# Fitting a nanobody to a mycobacterial SCP2 domain

This site posed a problem of mixed chemistry: a largely helical surface where greasy methionine and leucine side chains lay among charged lysines. A binder had to cover the former without stranding the latter. The target was an SCP2 domain-containing protein from Mycobacteriales.

Target sequence: MLAFTDPTDLRKFVGGIFEKAYLDEKLGPKLTATGAVLLVSCHDPVCEVVLDMPNNKVYSSVAEGGVTPNATLRMSSEDANKFWQGKLNMTMALTKGTVKAEGQIMKVLKLVPSTKFLFPIYIQDLKDAGREDLIA

Starting nanobody: QVQLAESGGGLVQPGGSLRLSCSASGGISPLLVMGWYRQAPGKQRELVASILVVGRPKTNYADSVKGRFTISRDNVEKRVYLEMNNLKPEDTAVYYCNALNNFDEYWGQGTQVTVSS

Co-folded model of the target and the binder:
């Protein structure tokens, strides 16, 4: 029910919140220091976003970025949306296998508790885009 | 509140071995990552090793300890271990257990490791 309705929603909203995270004085440098090029690969719908943390860039695909991801998170688009609203427990999702982590993911997972201040900002981004249909 | 208790520190000769243990207790949210950091006098705290404590284990090591240190977990006892082999004087530091869940990060009190002849 809270799944993205268009494959481009992932880049717009999840990519968008990372663009804001890159600008944060405390979180931005931590993201850069991970060295991670993170692929977020979703199903239902099939979509992806690439978070090139060393360069503070967001791409709609691996092809667009011309970069090689060194870490991957796989999940439903609903779970990606829920995470950024504080409605997905990453620990439980990894335990159940509804989120799958691949590659050099440990440095990224270390930052999970640091993302919570972005949750109200992400929700506001959904409102600003007229997408109350995606709000949990 | 999660509480972390370290043990296993001490004085050892260069080339020797130590095993650190950390137990986690308390808290209502399951932990996601546990690990070890160290801080030598006058230096910043640095990561030594970390491990994913749910699902398949995944680990991360500082380059300076790869091949010498091994992190492992016992999820039943809610413990993590750091096996430290071929210890060098530059490994001398206070070692801190670290854990995090979705919302918070926790630190232990630290245990001293001294590598000296």
């Amino acid at each position: 029910m809270l799944a993205f309705t268009d494959p481009t929603d992932l880049r717009k909203f999840v990519g968008g919140i990372f663009e804001k995270a890159y600008l944060d004085e405390k979180l931005g440098p931590k993201l850069t220091a991970t060295g991670a090029v993170l692929l977020v690969s979703c199903h239902d719908p099939v979509c992806e976003v690439v978070l090139d943390m060393p360069n503070n860039k967001v791409y709609s695909s691996v092809a667009e970025g011309g970069v090689t991801p060194n870490a991957t998170l796989r999940m439903s688009s609903e779970d990606a949306n829920k995470f950024w609203q504080g409605k997905l427990n990453m620990t439980m999702a990894l335990t159940k296998g509804t989120v799958k982590a691949e590659g050099q993911i440990m440095k990224v997972l270390k930052l999970v508790p640091s993302t919570k201040f972005l949750f109200p900002i992400y929700i506001q981004d959904l409102k600003d885009a007229g997408r109350e249909d995606l709000i949990a | 509140q999660v509480q972390l208790a370290e043990s296993g520190g001490g004085l050892v000769q260069p080339g020797g071995s130590l095993r650190l243990s950390c137990s986690a207790s308390g808290g209502i949210s399951p932990l996601l990552v546990m690990g070890w950091y160290r801080q030598a006098p006058g230096k910043q705290r640095e990561l030594v090793a970390s491990i994913l404590v749910v699902g398949r284990p995944k680990t991360n090591y500082a380059d300076s300890v790869k091949g010498r240190f091994t992190i492992s977990r016992d999820n039943v006892e809610k413990r993590v271990y750091l096996e430290m082999n071929n210890l060098k004087p530059e490994d001398t530091a206070v070692y801190y257990c670290n854990a995090l869940n979705n919302f918070d990060e926790y630190w232990g009190q630290g245990t001293q490791v001294t590598v000296s002849s």

Numbering runs sequentially along each chain, not by an antibody scheme. All structures and binding effects here were computed, not measured.

## CDR1 beside the target's Thr91

The first swap was P30R, at a CDR1 proline that rested against target Thr91. With it, the nanobody was predicted to grip better, and it became the current lead. Arg30 lay against target Asn89, and its backbone hydrogen-bonded to Thr91. Proline has no backbone NH, so removing it may have mattered more than adding charge.

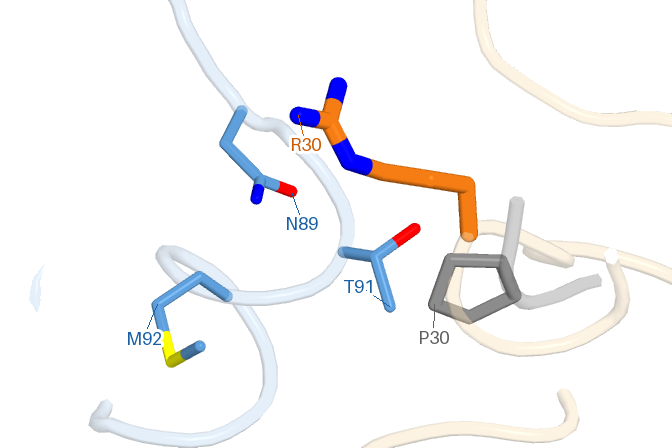
P30R near target Asn89, Thr91 and Met92, with the old side chain gray, the new one orange and target residues blue. Only one of the repeated predictions is pictured each time, with dashes for its possible hydrogen bonds; the description keeps to bonds found in a majority of the models.

Next door, L31F replaced a leucine that only grazed target Thr91. This mutant was predicted to underperform the current lead badly. It yielded no reliable bound model, so contacts could not explain the loss.

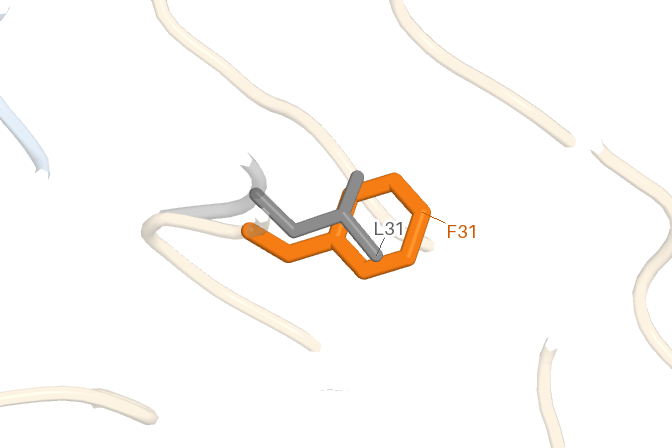
L31F, with no target residue near enough to draw.

## CDR2 and CDR3 on the helical face

V54I enlarged a CDR2 valine that sat on target Thr91 and Leu94. Its computed binding was judged far worse than the current lead's. Ile54 kept both partners, but binder Arg30 lost target Asn89 and CDR3 contacts shifted. Perhaps the extra methylene nudged the whole nanobody.

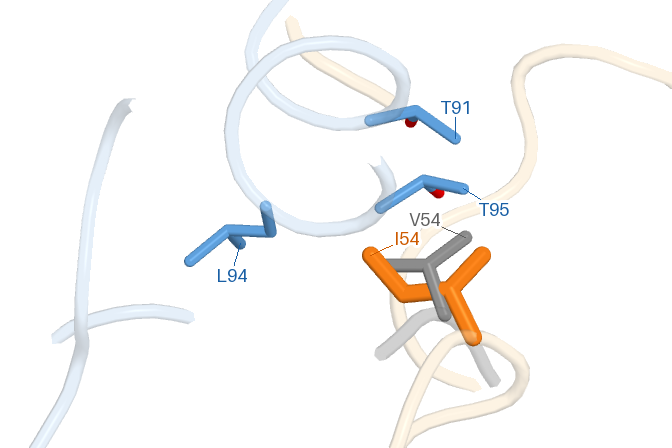
V54I beside target Thr91, Leu94 and Thr95.

In CDR3, N102L replaced an asparagine that touched target Val112 and hydrogen-bonded to the Leu88 backbone. The predicted grip became much weaker. Leu102 met target Phe83 and Val112, but its branched side chain apparently fit too poorly to repay the lost hydrogen bond.

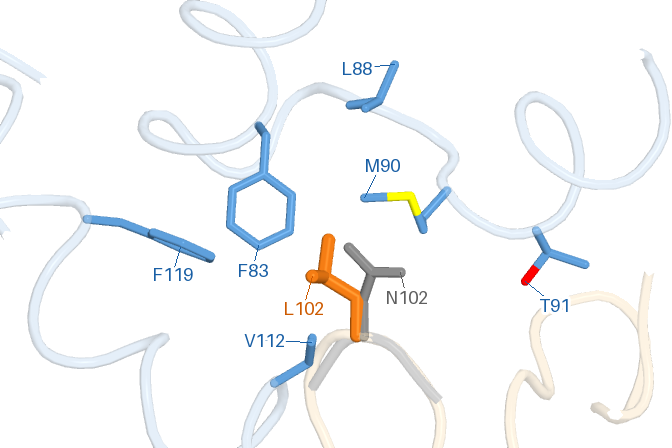
N102L among target Phe83, Leu88, Met90, Thr91, Val112 and Phe119.

One mutant combined T59Y, L100Y and D104V. Binder Thr59 had skimmed target Met106, Leu100 had lain against Lys110 and Pro113, and Asp104 had formed a salt bridge with Lys116. The combination fell far short of the current lead in predicted binding. No trustworthy pose emerged, and no single swap could be blamed.

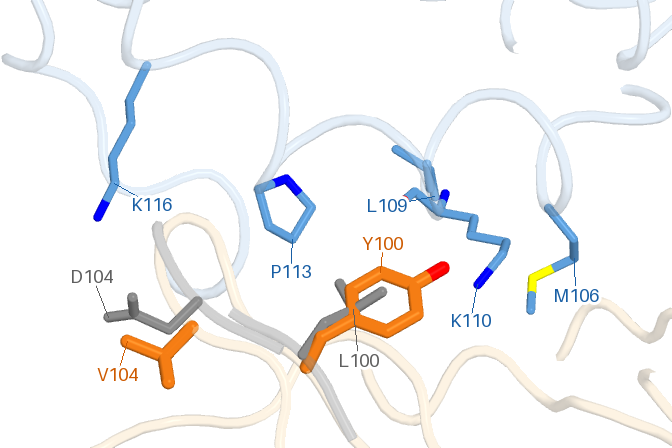
L100Y and D104V with target Met106, Leu109, Lys110, Pro113 and Lys116.

L100D alone put an acid where the CDR3 leucine met target Lys110 and Pro113. Modelled binding was judged far worse, again without a dependable pose. Despite the nearby lysine, this spot probably needed nonpolar contact with the proline ring and the lysine's hydrocarbon stem. Burying a carboxylate is costly.

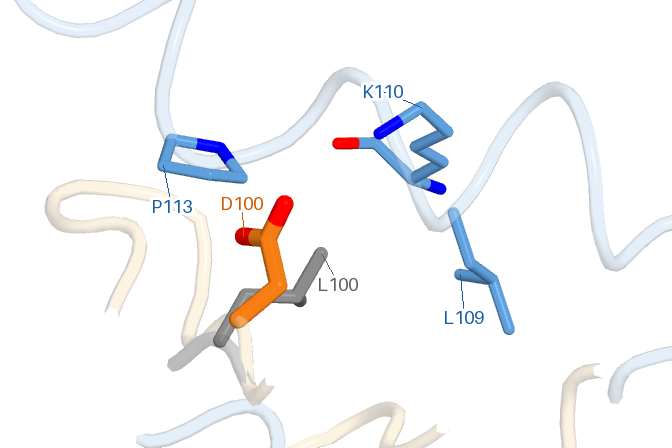
L100D, overlaid on the earlier design's pose, near target Leu109, Lys110 and Pro113.

## Around the target's Asn89, Thr91 and Leu94

V54P revisited the binder valine on target Thr91 and Leu94. This nanobody was predicted to grip better and became the current lead, retaining Arg30. Pro54 added target Thr95, while the binder's Leu31 backbone gained a hydrogen bond to Thr91. The compact ring may have fit the surface closely and steadied CDR2.

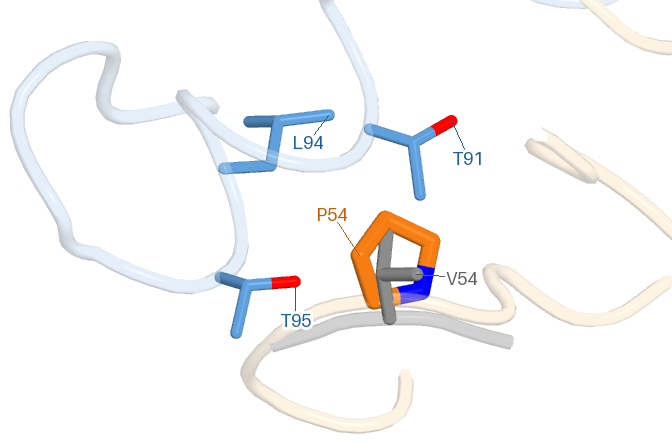
V54P against target Thr91, Leu94 and Thr95.

P54R then replaced that proline, with its contacts to target Thr91, Leu94 and Thr95. The mutant was expected to trail the current lead by a wide margin. Arg54 retained only Thr91. Together with the isoleucine result, this suggested little room for anything larger than valine.

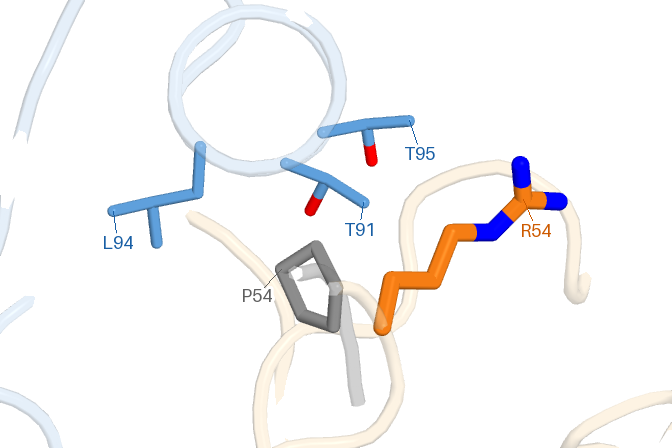
P54R beside target Thr91, Leu94 and Thr95.

R30N swapped the CDR1 arginine that touched target Asn89 and bonded through its backbone to Thr91. Predicted binding was about equivalent, so Arg30 stayed. Asn30 kept the backbone bond and hydrogen-bonded to Asn89, suggesting that positive charge was unnecessary here.

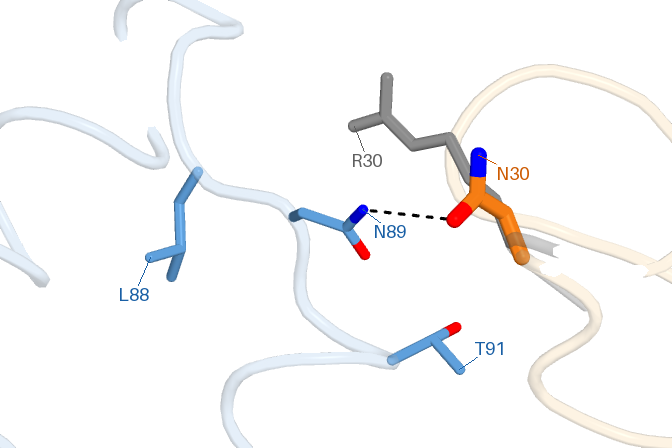
R30N near target Leu88, Asn89 and Thr91.

## The target's lysines and the surrounding loop contacts

E105W replaced a CDR3 glutamate that formed a salt bridge with target Lys110. With tryptophan there, the computed grip was far weaker. The indole settled against target Pro113 and Ser114, which apparently could not compensate for the lost charge pair.

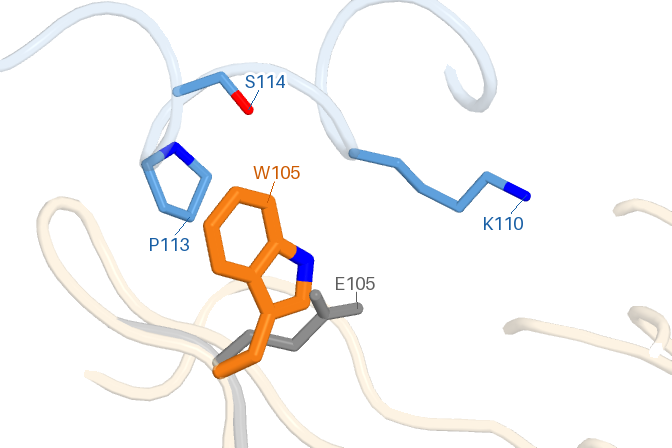
E105W with target Lys110, Pro113 and Ser114.

T59W put a large ring in place of the CDR2 threonine at the fringe of target Met106. It roughly matched the current lead in predicted binding and was not kept. Trp59 also just brushed Met106, so its bulk probably lay outside the interface.

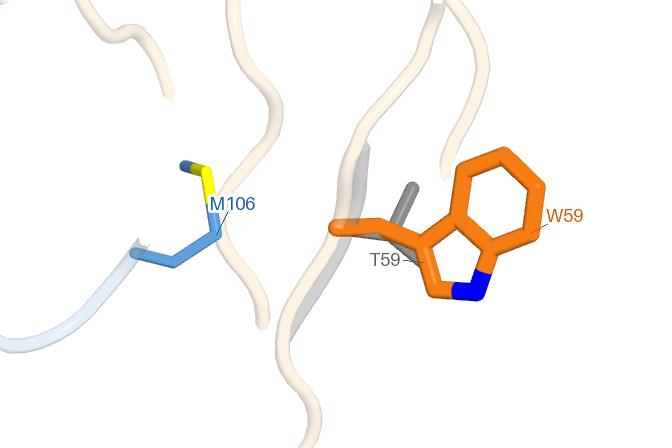
T59W near target Met106.

L31F was tried again, now with Pro54 present and the Leu31 backbone hydrogen-bonded to target Thr91. Its modelled binding was judged worse. Phe31 scarcely reached Thr91, and the backbone bonds from binder positions 30 and 31 disappeared, although Leu32 gained one. The ring seemed to displace CDR1.

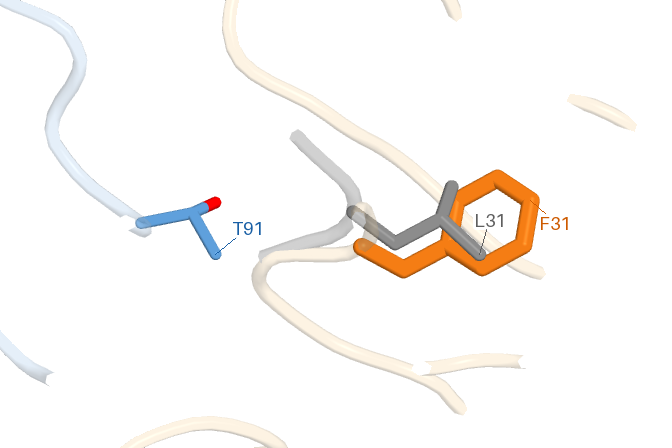
L31F beside target Thr91.

Another mutant carried S50A, G55D and L100V. In CDR2, Ser50 had lightly touched target Met106, and Gly55 had skirted Leu94 and Thr95; in CDR3, Leu100 had covered Lys110 and Pro113. The predicted grip was far poorer. With three changes and no credible pose, the cause remained unresolved.

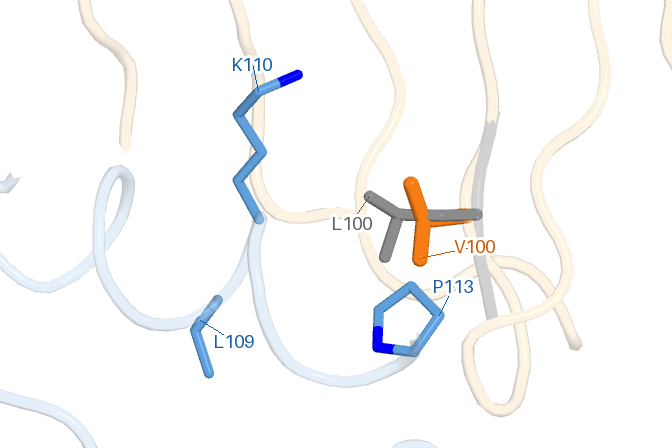
L100V, overlaid on the earlier design's pose, near target Leu109, Lys110 and Pro113.

D104F replaced the CDR3 aspartate paired with target Lys116. The mutant was computed to bind about as well as the current lead, which stayed unchanged. Phe104 made only glancing contact with target Pro113 and Lys116. The salt bridge seemed dispensable, perhaps because water competes well for exposed charges.

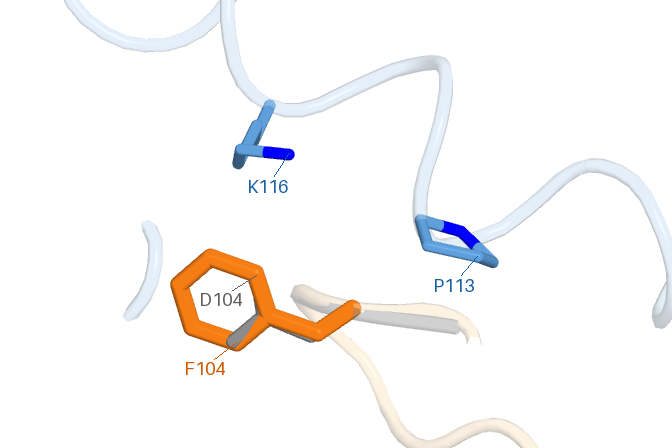
D104F near target Pro113 and Lys116.

V33I, L100I and N102M came together. Binder Val33 had touched target Met106, Leu100 had rested on Lys110 and Pro113, and Asn102 had contacted Val112 and the Leu88 backbone. Predicted binding was judged better, making this the current lead. Ile33 extended to target Leu109 and Lys110, Ile100 kept leucine's partners, and Met102 nestled among Phe83, Met90, Val112 and Phe119. Binder Asn98 also gained a hydrogen bond to Lys110. Flexible methionine may have fit where leucine had not, but no swap could be credited individually.

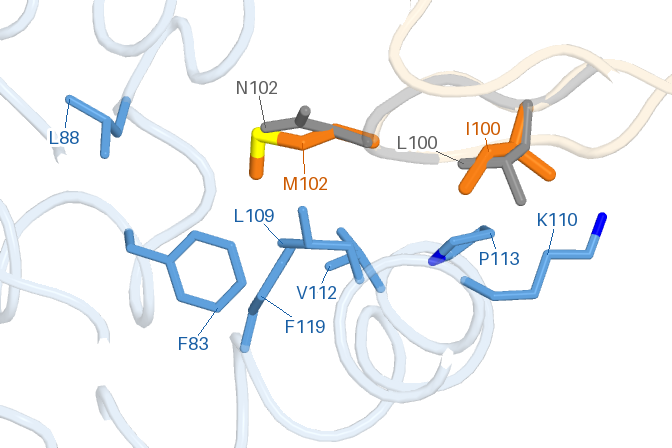
N102M and L100I with target Phe83, Leu88, Leu109, Lys110, Val112, Pro113 and Phe119.

## What this surface wants

The best design carried P30R, V33I, V54P, L100I and N102M. It had a confidently modelled interface and was predicted to bind far better than the starting nanobody.

Final sequence: QVQLAESGGGLVQPGGSLRLSCSASGGISRLLIMGWYRQAPGKQRELVASILVPGRPKTNYADSVKGRFTISRDNVEKRVYLEMNNLKPEDTAVYYCNAINMFDEYWGQGTQVTVSS

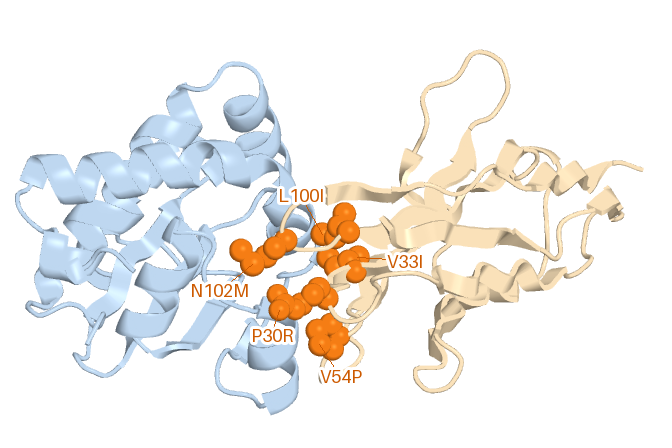
The final complex, with the target pale blue, the binder pale orange and side chains that differ from the start as orange spheres.

Around target Thr91, the predictions favored backbone hydrogen bonds from binder positions 30 and 31, with arginine or asparagine at 30, leucine at 31 and a compact proline at 54. Across the nonpolar surface, they favored isoleucines at 33 and 100 with methionine at 102 as a set, covering target Phe83, Met90, Met106, Leu109, Val112, Pro113 and Phe119. They also favored keeping binder Glu105 paired with target Lys110, whereas positions 59 and 104 each tolerated an aromatic ring.

The binder swaps to avoid, by these predictions, were phenylalanine at 31, isoleucine or arginine at 54, aspartate at 100, leucine alone at 102 and tryptophan at 105.